Client: The target is RuvA, a Holliday junction branch migration subunit from Fervidobacterium nodosum: MIEIIEGIYKGRSEGKILVSINGVVFGIITDAESFSEFNEGDKILVYTKLIVSQEDMTIYGFDSKVKKETFEKLIKVSKLGPKTAIKILSSTTVDFLSNAIATGDVEKLSSIPGIGRKTAERMITELKDEFEVVEVNEEMLEAIEALVSLGYSKTQARNAVSKVLKESPNISNVSKIIKEALKILAKI

The starting antibody Fv, with heavy (HC) and light (LC) chains each numbered sequentially, is: VH: EVQLVQSGAEVKKPGESLKISCKGSGYSEDDGFVGWVRQMPGKGLEWMGVIFPDVSKKRYSPSFQGQVTISADKSISTAYLQWSSLKASDTAMYYCARRLFFGRSYDDDERTDVWGKGTTVTVSS VL: QSVLTQPPSASGTPGQRVTISCSGSSSNIGDFYVYWYQQLPGTAPKLFIYRDNNRPSGVPDRFSGSKSGTSASLAISGLRSEDEADYYCAALDSDESLLVFGTGTKVTVL

Co-folded model of the target and the binder:
Amino acid sequence: MIEIIEGIYKGRSEGKILVSINGVVFGIITDAESFSEFNEGDKILVYTKLIVSQEDMTIYGFDSKVKKETFEKLIKVSKLGPKTAIKILSSTTVDFLSNAIATGDVEKLSSIPGIGRKTAERMITELKDEFEVVEVNEEMLEAIEALVSLGYSKTQARNAVSKVLKESPNISNVSKIIKEALKILAKI
Amino acid sequence: EVQLVQSGAEVKKPGESLKISCKGSGYSEDDGFVGWVRQMPGKGLEWMGVIFPDVSKKRYSPSFQGQVTISADKSISTAYLQWSSLKASDTAMYYCARRLFFGRSYDDDERTDVWGKGTTVTVSS
Amino acid sequence: QSVLTQPPSASGTPGQRVTISCSGSSSNIGDFYVYWYQQLPGTAPKLFIYRDNNRPSGVPDRFSGSKSGTSASLAISGLRSEDEADYYCAALDSDESLLVFGTGTKVTVL
């Protein structure tokens, strides 16, 4: 119903951010850190999810579309409500959560504040097909950053590392990825 | 276990040359980059540059290009920072560091960054 | 040379929450992960936050990192006397193709 709210930031009050649209002020529940860099009067864009119950109507807000989509998946889990989902999204990255769910890793999930072992097991059972292993390989990111620190552009680094991983898909040692990528970059 | 041992404090006069060292231990030949960081007295951290000893590839921060020489001898796992002619403004603490970019996967936290204890360089008349 | 802007100081009493901002641009914080370092007096810096919001082993969970747009924040909840230190953010910069440090924030425990 309400997918995005774009308006004037009016500050934070009682766990909500306040967003004004032509004199109408919306209270939107977010995690404590989202939008913390904005000042009153700034224009902001908030991805929203309206949750309606018999007793209440609450707008939850997110600073990215990916966070909103992840929230929507989390609240489908039995005994996992919107407030717990906000706490989870405040405590970890979407990539970490996605990988832990997709691989069925109860220990990683239960290390997140707000997720007990029983909740982690329900998340894996109910969400495994909704999440994928994120293709963003940690070794790839580290190799890209290392190459940028050597003076290569982000585009050059990404292209070289991608080629290395395509030609050697099982390579996982960051130093070896960097060495092979440097050979590619030296030929250009 | 990876450790970085930096050479001892130096007291020099303007115009003198200096070469300070950063020796690594407890790592394999696949160890990564060595970065150099300057901290002037009472000031913040400044990135000086980096070397990848395995292929002798290096990059200087623009403000340090031509001011210092970064080098390495991979056979003894040692990186160097060298001045041909010191200035009083070179008075600072100099750190070497490794693994600044070789974070673990989010599931493996057994490695952290590794810093030397620093080498104090004092240049005064 | 590009620089990430931090407040020069922050303070709190034991048990309070202190936040430290790190203001950058689209070429650094907007493009790359943010790292946070703690430097105790007379010691080398130590990594406290990597890739925006992850803690290395041995860093207390009262330290947390976040990022939005071109700004990052380090939060210290339950402030303790041993947290009195200098804190630096860092990120790569795509325009300069090198690492950039923040200006540093001295945290004082009152």

Where does it sit?

Consultant: On a mostly helical patch of RuvA. The LC meets the acidic E138, E142 and E145, along with L141, V148 and K154. The HC covers the hydrophobic A146, L150, I178 and L182, plus K179. Both reach the loop around G151. All structures and binding effects here are computed, judged from modelled interfaces rather than measured.

Client: What does HC G103E do in CDR-H3?

Consultant: It is predicted to be severely damaging. The glycine backbone hydrogen-bonds to RuvA E142, whereas the mutant has no reliable placement. An added carboxylate is probably unwelcome beside this acidic stretch.

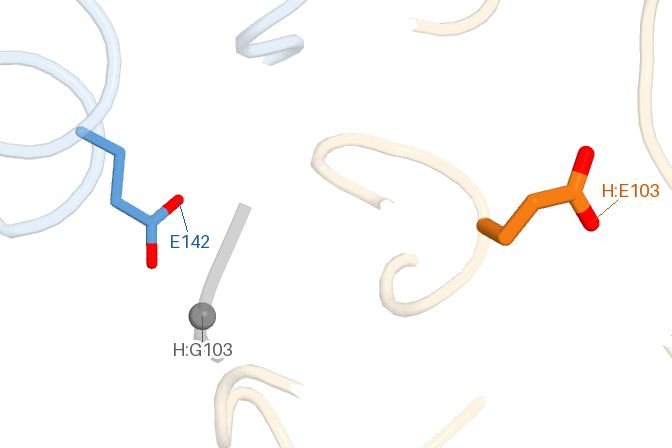
HC G103E overlaid on the earlier pose near RuvA E142, with the old residue gray, the new orange and the target blue. In every panel, a dashed line is a polar contact in that particular model; the text goes by what most predictions agree on, which may be fewer bonds.

Client: And HC D30E, in CDR-H1?

Consultant: Predicted binding is essentially unchanged. The aspartate only grazes RuvA N173 and S175, while the glutamate makes a backbone hydrogen bond with S175. That peripheral bond seems worth little, and the start remains the reference.

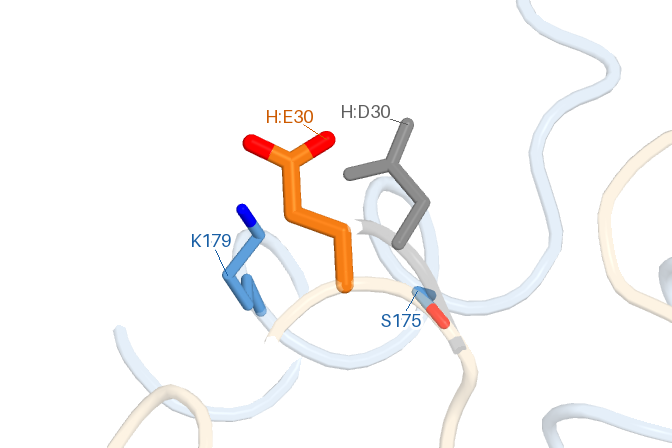
HC D30E with RuvA S175 and K179.

Client: What about HC D107W with LC D31N and Y35F?

Consultant: The mutant comes out behind in the prediction, and its pose shifts. HC 107 has no lasting target contact either way, and LC 31 keeps its backbone bond to RuvA K154. Y35F removes the hydroxyl that hydrogen-bonds to RuvA E145, a plausible cost, though not an isolated one.

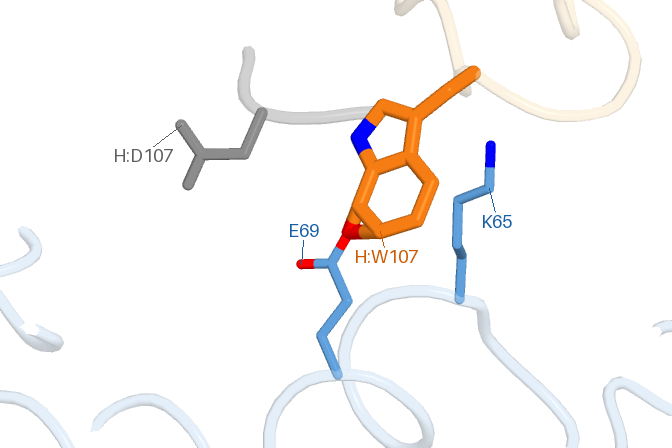
HC D107W with RuvA K65 and E69.

Client: How does HC F102Y fare with LC D31Y and Y33F?

Consultant: Together they give a predicted gain and become the reference. In a shifted pose, LC Y31 trades the backbone bond to RuvA K154 for packing against K154 and L141. LC F33 extends its position's reach from L141 to E138 and E145, with a backbone bond to E145. HC Y102 gives up the phenylalanine's hold on A146 and I178, just brushing E142 and V174. Elsewhere, HC D31 gains a salt bridge to K179, LC F32 reaches L141 and LC S94 meets K154. Broader aromatic coverage may explain the gain, but no single substitution can claim it.

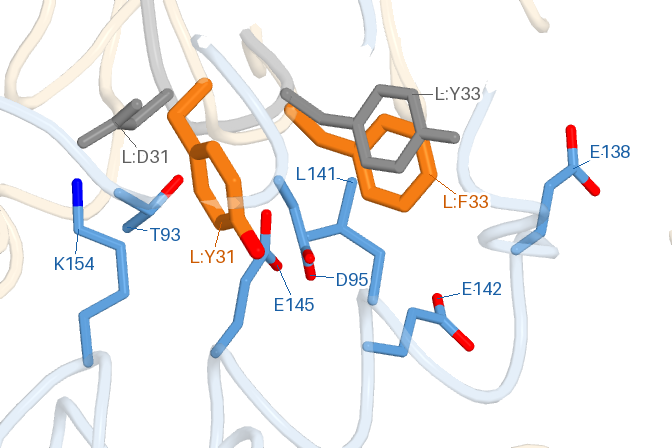
LC Y33F and D31Y with RuvA residues including E138, L141, E145 and K154.

Client: Next, HC V50Q in CDR-H2?

Consultant: A large predicted loss. The valine lightly touches RuvA S149 and L150. Glutamine bonds to the S149 backbone, but HC F33 loses A146 and I178, and HC D31 loses its bridge to K179. The longer side chain seems to disturb its neighbours' fit.

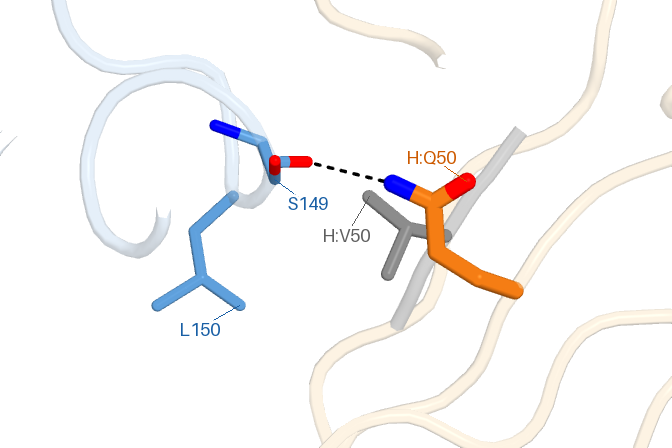
HC V50Q with RuvA S149 and L150.

Client: And LC L92V, in CDR-L3?

Consultant: Predicted binding is improved, so this mutant is now the reference. Valine keeps the leucine's contacts with RuvA E145 and V148 but lets go of S149, as does HC R59. Meanwhile LC S97 regains a hydrogen bond to the Y152 backbone that it has in the starting design. The smaller side chain may let the loop settle better.

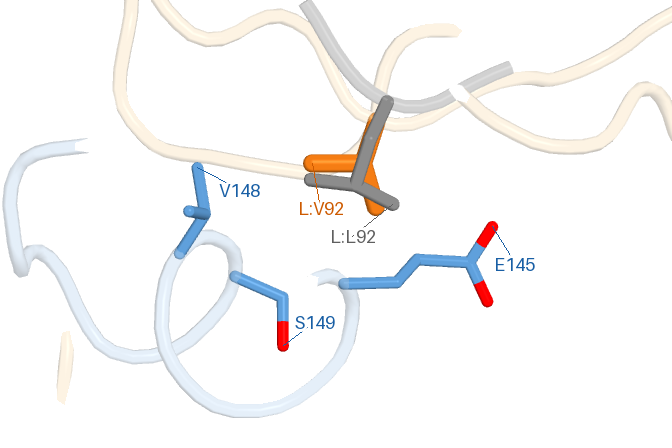
LC L92V with RuvA E145, V148 and S149.

Client: What happens with HC F101L and G103N plus LC S97R?

Consultant: The set is predicted to be tolerated, with no advance on the reference. HC L101 keeps RuvA V174 and I178 but exchanges E142 and A146 for S175. HC 103, by now only skimming V174, skims S172 and N173 as asparagine, so glycine is not essential here. LC R97 spreads over V148 and G151 to S153, moving its hydrogen bond from the Y152 backbone to that of G151. LC Y35 loses its packing against E145, and the changes may offset one another.

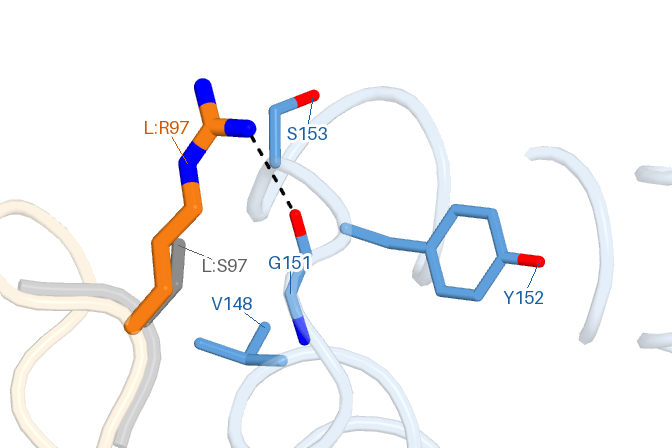
LC S97R with RuvA V148, G151, Y152 and S153.

Client: What about reversing a charge with HC K57E?

Consultant: It falls far behind in the prediction. The CDR-H2 lysine lies against RuvA L150 and Y152. Glutamate keeps L150, reaches L182 and hydrogen-bonds to Y152, but LC S97 loses its bond to that residue's backbone. Lysine's longer hydrocarbon stem or its charge may suit this spot better, though the contacts hardly explain so large a drop.

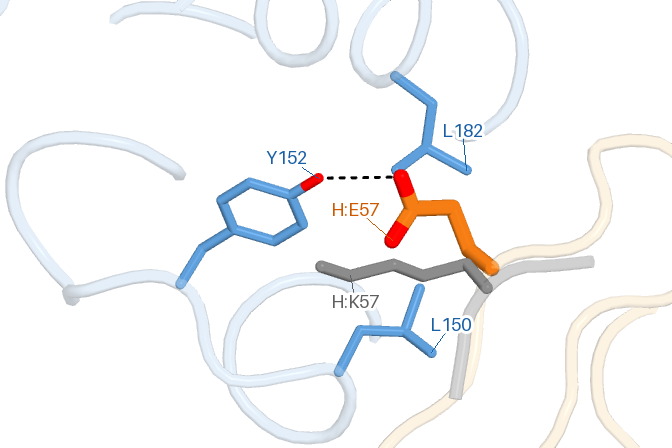
HC K57E with RuvA L150, Y152 and L182.

Client: And HC F52D and R104Y with LC S94Y?

Consultant: Predicted binding is sharply reduced, with no dependable pose. In the reference, HC F52 rests against RuvA L150, K179 and L182, HC R104 forms a salt bridge with E139, and LC S94 touches K154. Putting a charge against two leucines is a likely problem, but the other substitutions may contribute.

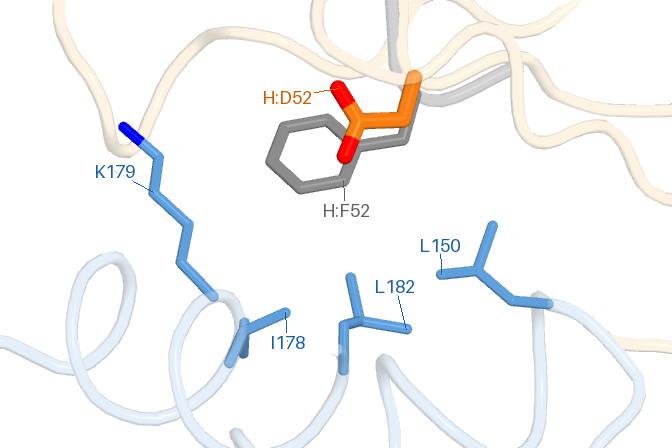
HC F52D overlaid on the earlier pose, with RuvA L150, I178, K179 and L182.

Client: How about HC V50L and S105N with LC F32K?

Consultant: The prediction shows a heavy loss, and the placement is uncertain. LC F32 normally covers RuvA L141, I144, E145, V148 and K154, so lysine would bring a charge onto a largely nonpolar surface beside another lysine. HC V50L lengthens a position where glutamine also does badly, while HC S105 has no consistent contact to lose. The cause remains unresolved.

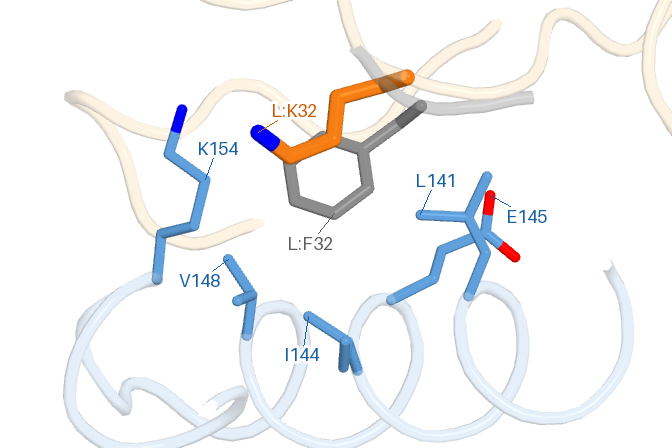
LC F32K overlaid on the earlier pose, with RuvA L141, I144, E145, V148 and K154.

Client: Suppose HC F101L and LC S97R come with LC Y31D?

Consultant: That mutant is about level in the prediction, so the reference stays. HC L101 has no stable target contact, and LC R97 again spans the G151 loop. LC D31 replaces tyrosine's packing with a salt bridge to RuvA K154, while LC F32 loses I144 and V148. In this company, the tyrosine appears dispensable.

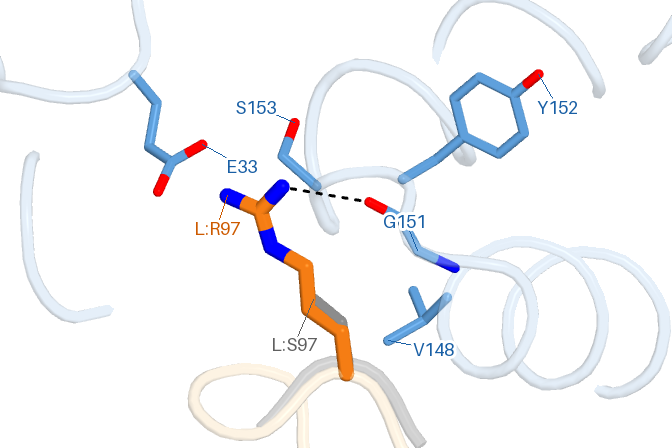
LC S97R with RuvA residues including V148, G151, Y152 and S153.

Client: And HC F101L alone?

Consultant: It is predicted to be neutral and is not kept. The ring touches RuvA E142, A146, V174 and I178, whereas leucine retains only V174. Despite its wide reach, the ring seems to contribute little.

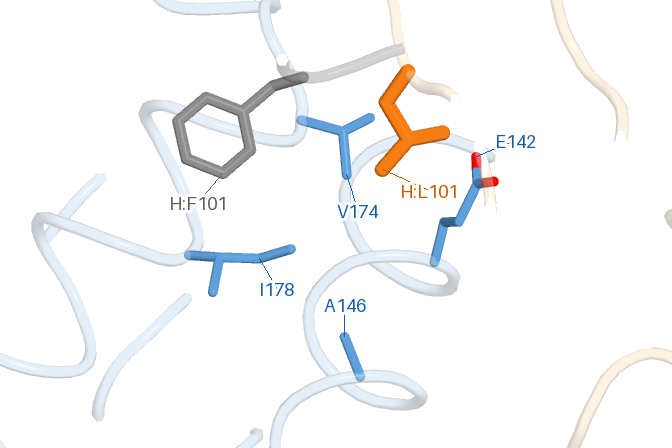
HC F101L with RuvA E142, A146, V174 and I178.

Client: What does LC L98W do in CDR-L3?

Consultant: It is predicted to be damaging. Leucine just grazes RuvA V148 and S149. Tryptophan presses against S149, but HC K57 and LC S97 lose their contacts with Y152, and LC F32 loses V148. The bulky ring probably displaces its neighbours.

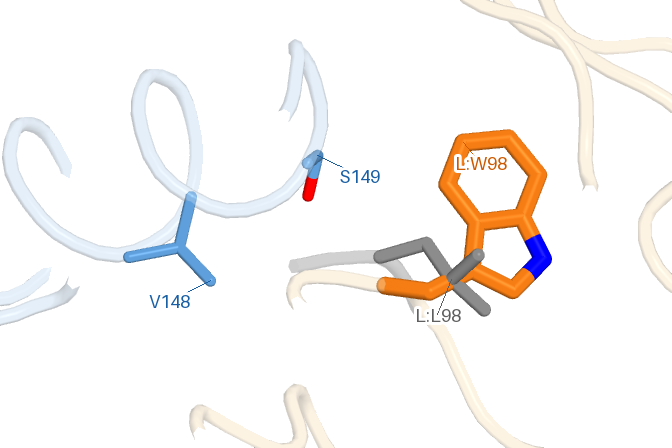
LC L98W with RuvA V148 and S149.

Client: What about HC F52L, R99L and R104Y?

Consultant: Predicted binding holds roughly steady, leaving the reference in place. HC L52 only brushes RuvA L182, R99L drops a faint contact with E145, and R104Y removes the bridge to E139. HC F101 moves from V174 and I178 to E145 and S149, and HC Y102 takes over A146 from HC F33, which may compensate. Since R104Y is tolerated here, F52D or LC S94Y looks the likelier source of the earlier loss.

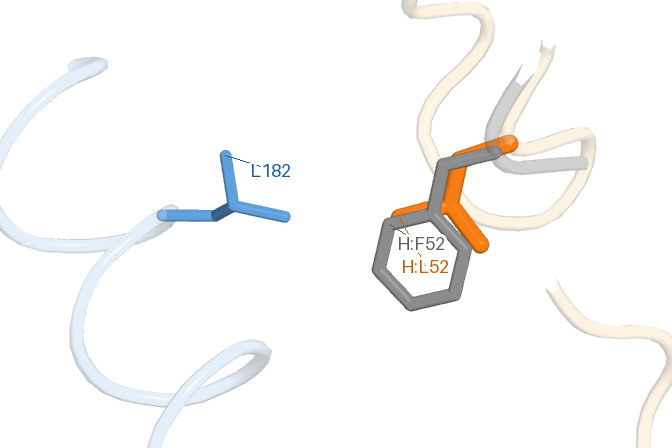
HC F52L with RuvA L182.

Client: And HC S105L, in CDR-H3?

Consultant: There is no real change in the prediction, so it is not carried forward. Serine has no persistent contact and leucine merely skims RuvA S172, suggesting that this position lies outside the core interface.

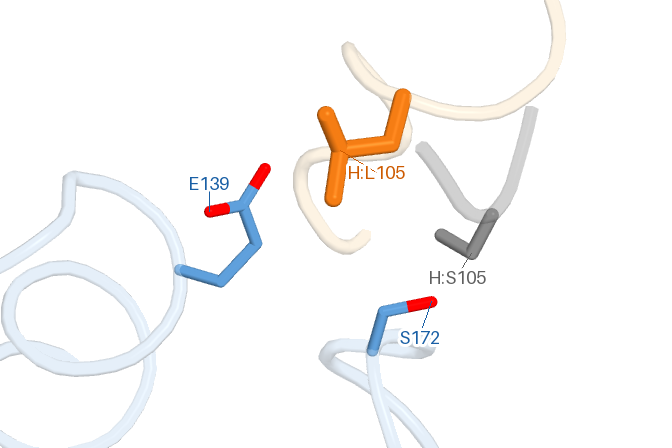
HC S105L with RuvA E139 and S172.

Client: Which design is best overall?

Consultant: The one carrying HC F102Y and LC D31Y, Y33F and L92V. It comes out far ahead of the start in the prediction, with a moderately confident interface: VH: EVQLVQSGAEVKKPGESLKISCKGSGYSEDDGFVGWVRQMPGKGLEWMGVIFPDVSKKRYSPSFQGQVTISADKSISTAYLQWSSLKASDTAMYYCARRLFYGRSYDDDERTDVWGKGTTVTVSS VL: QSVLTQPPSASGTPGQRVTISCSGSSSNIGYFFVYWYQQLPGTAPKLFIYRDNNRPSGVPDRFSGSKSGTSASLAISGLRSEDEADYYCAAVDSDESLLVFGTGTKVTVL

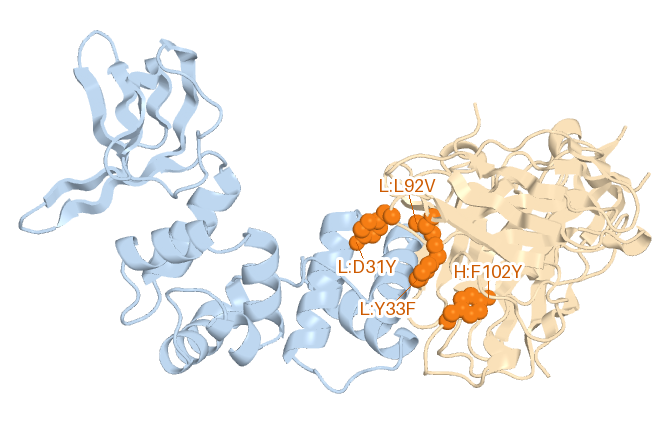
The final complex, with RuvA pale blue, the binder pale orange and side chains that differ from the start as orange spheres.

Client: So what does this target want from a binder?

Consultant: The predictions favor aromatic cover over RuvA L141 to V148, supplied by LC F32 and F33, and nonpolar side chains over A146, L150, I178 and L182, supplied by HC F33 and F52. Polar partners complete the modelled interface: LC R51 for E138 and E142, LC Y35 for E145, and HC D54 for K179. Several of these roles rest on contacts or combined substitutions alone.

The clearest preferences lie around RuvA S149 to Y152, where the predictions favor compact valines at HC 50 and LC 92, lysine over glutamate at HC 57, and leucine over tryptophan at LC 98. HC 30, 101 and 105 look more forgiving. The predictions argue against glutamate at HC 103, probably against charges on the hydrophobic patches, and against gaining one contact at the expense of its neighbours' fit.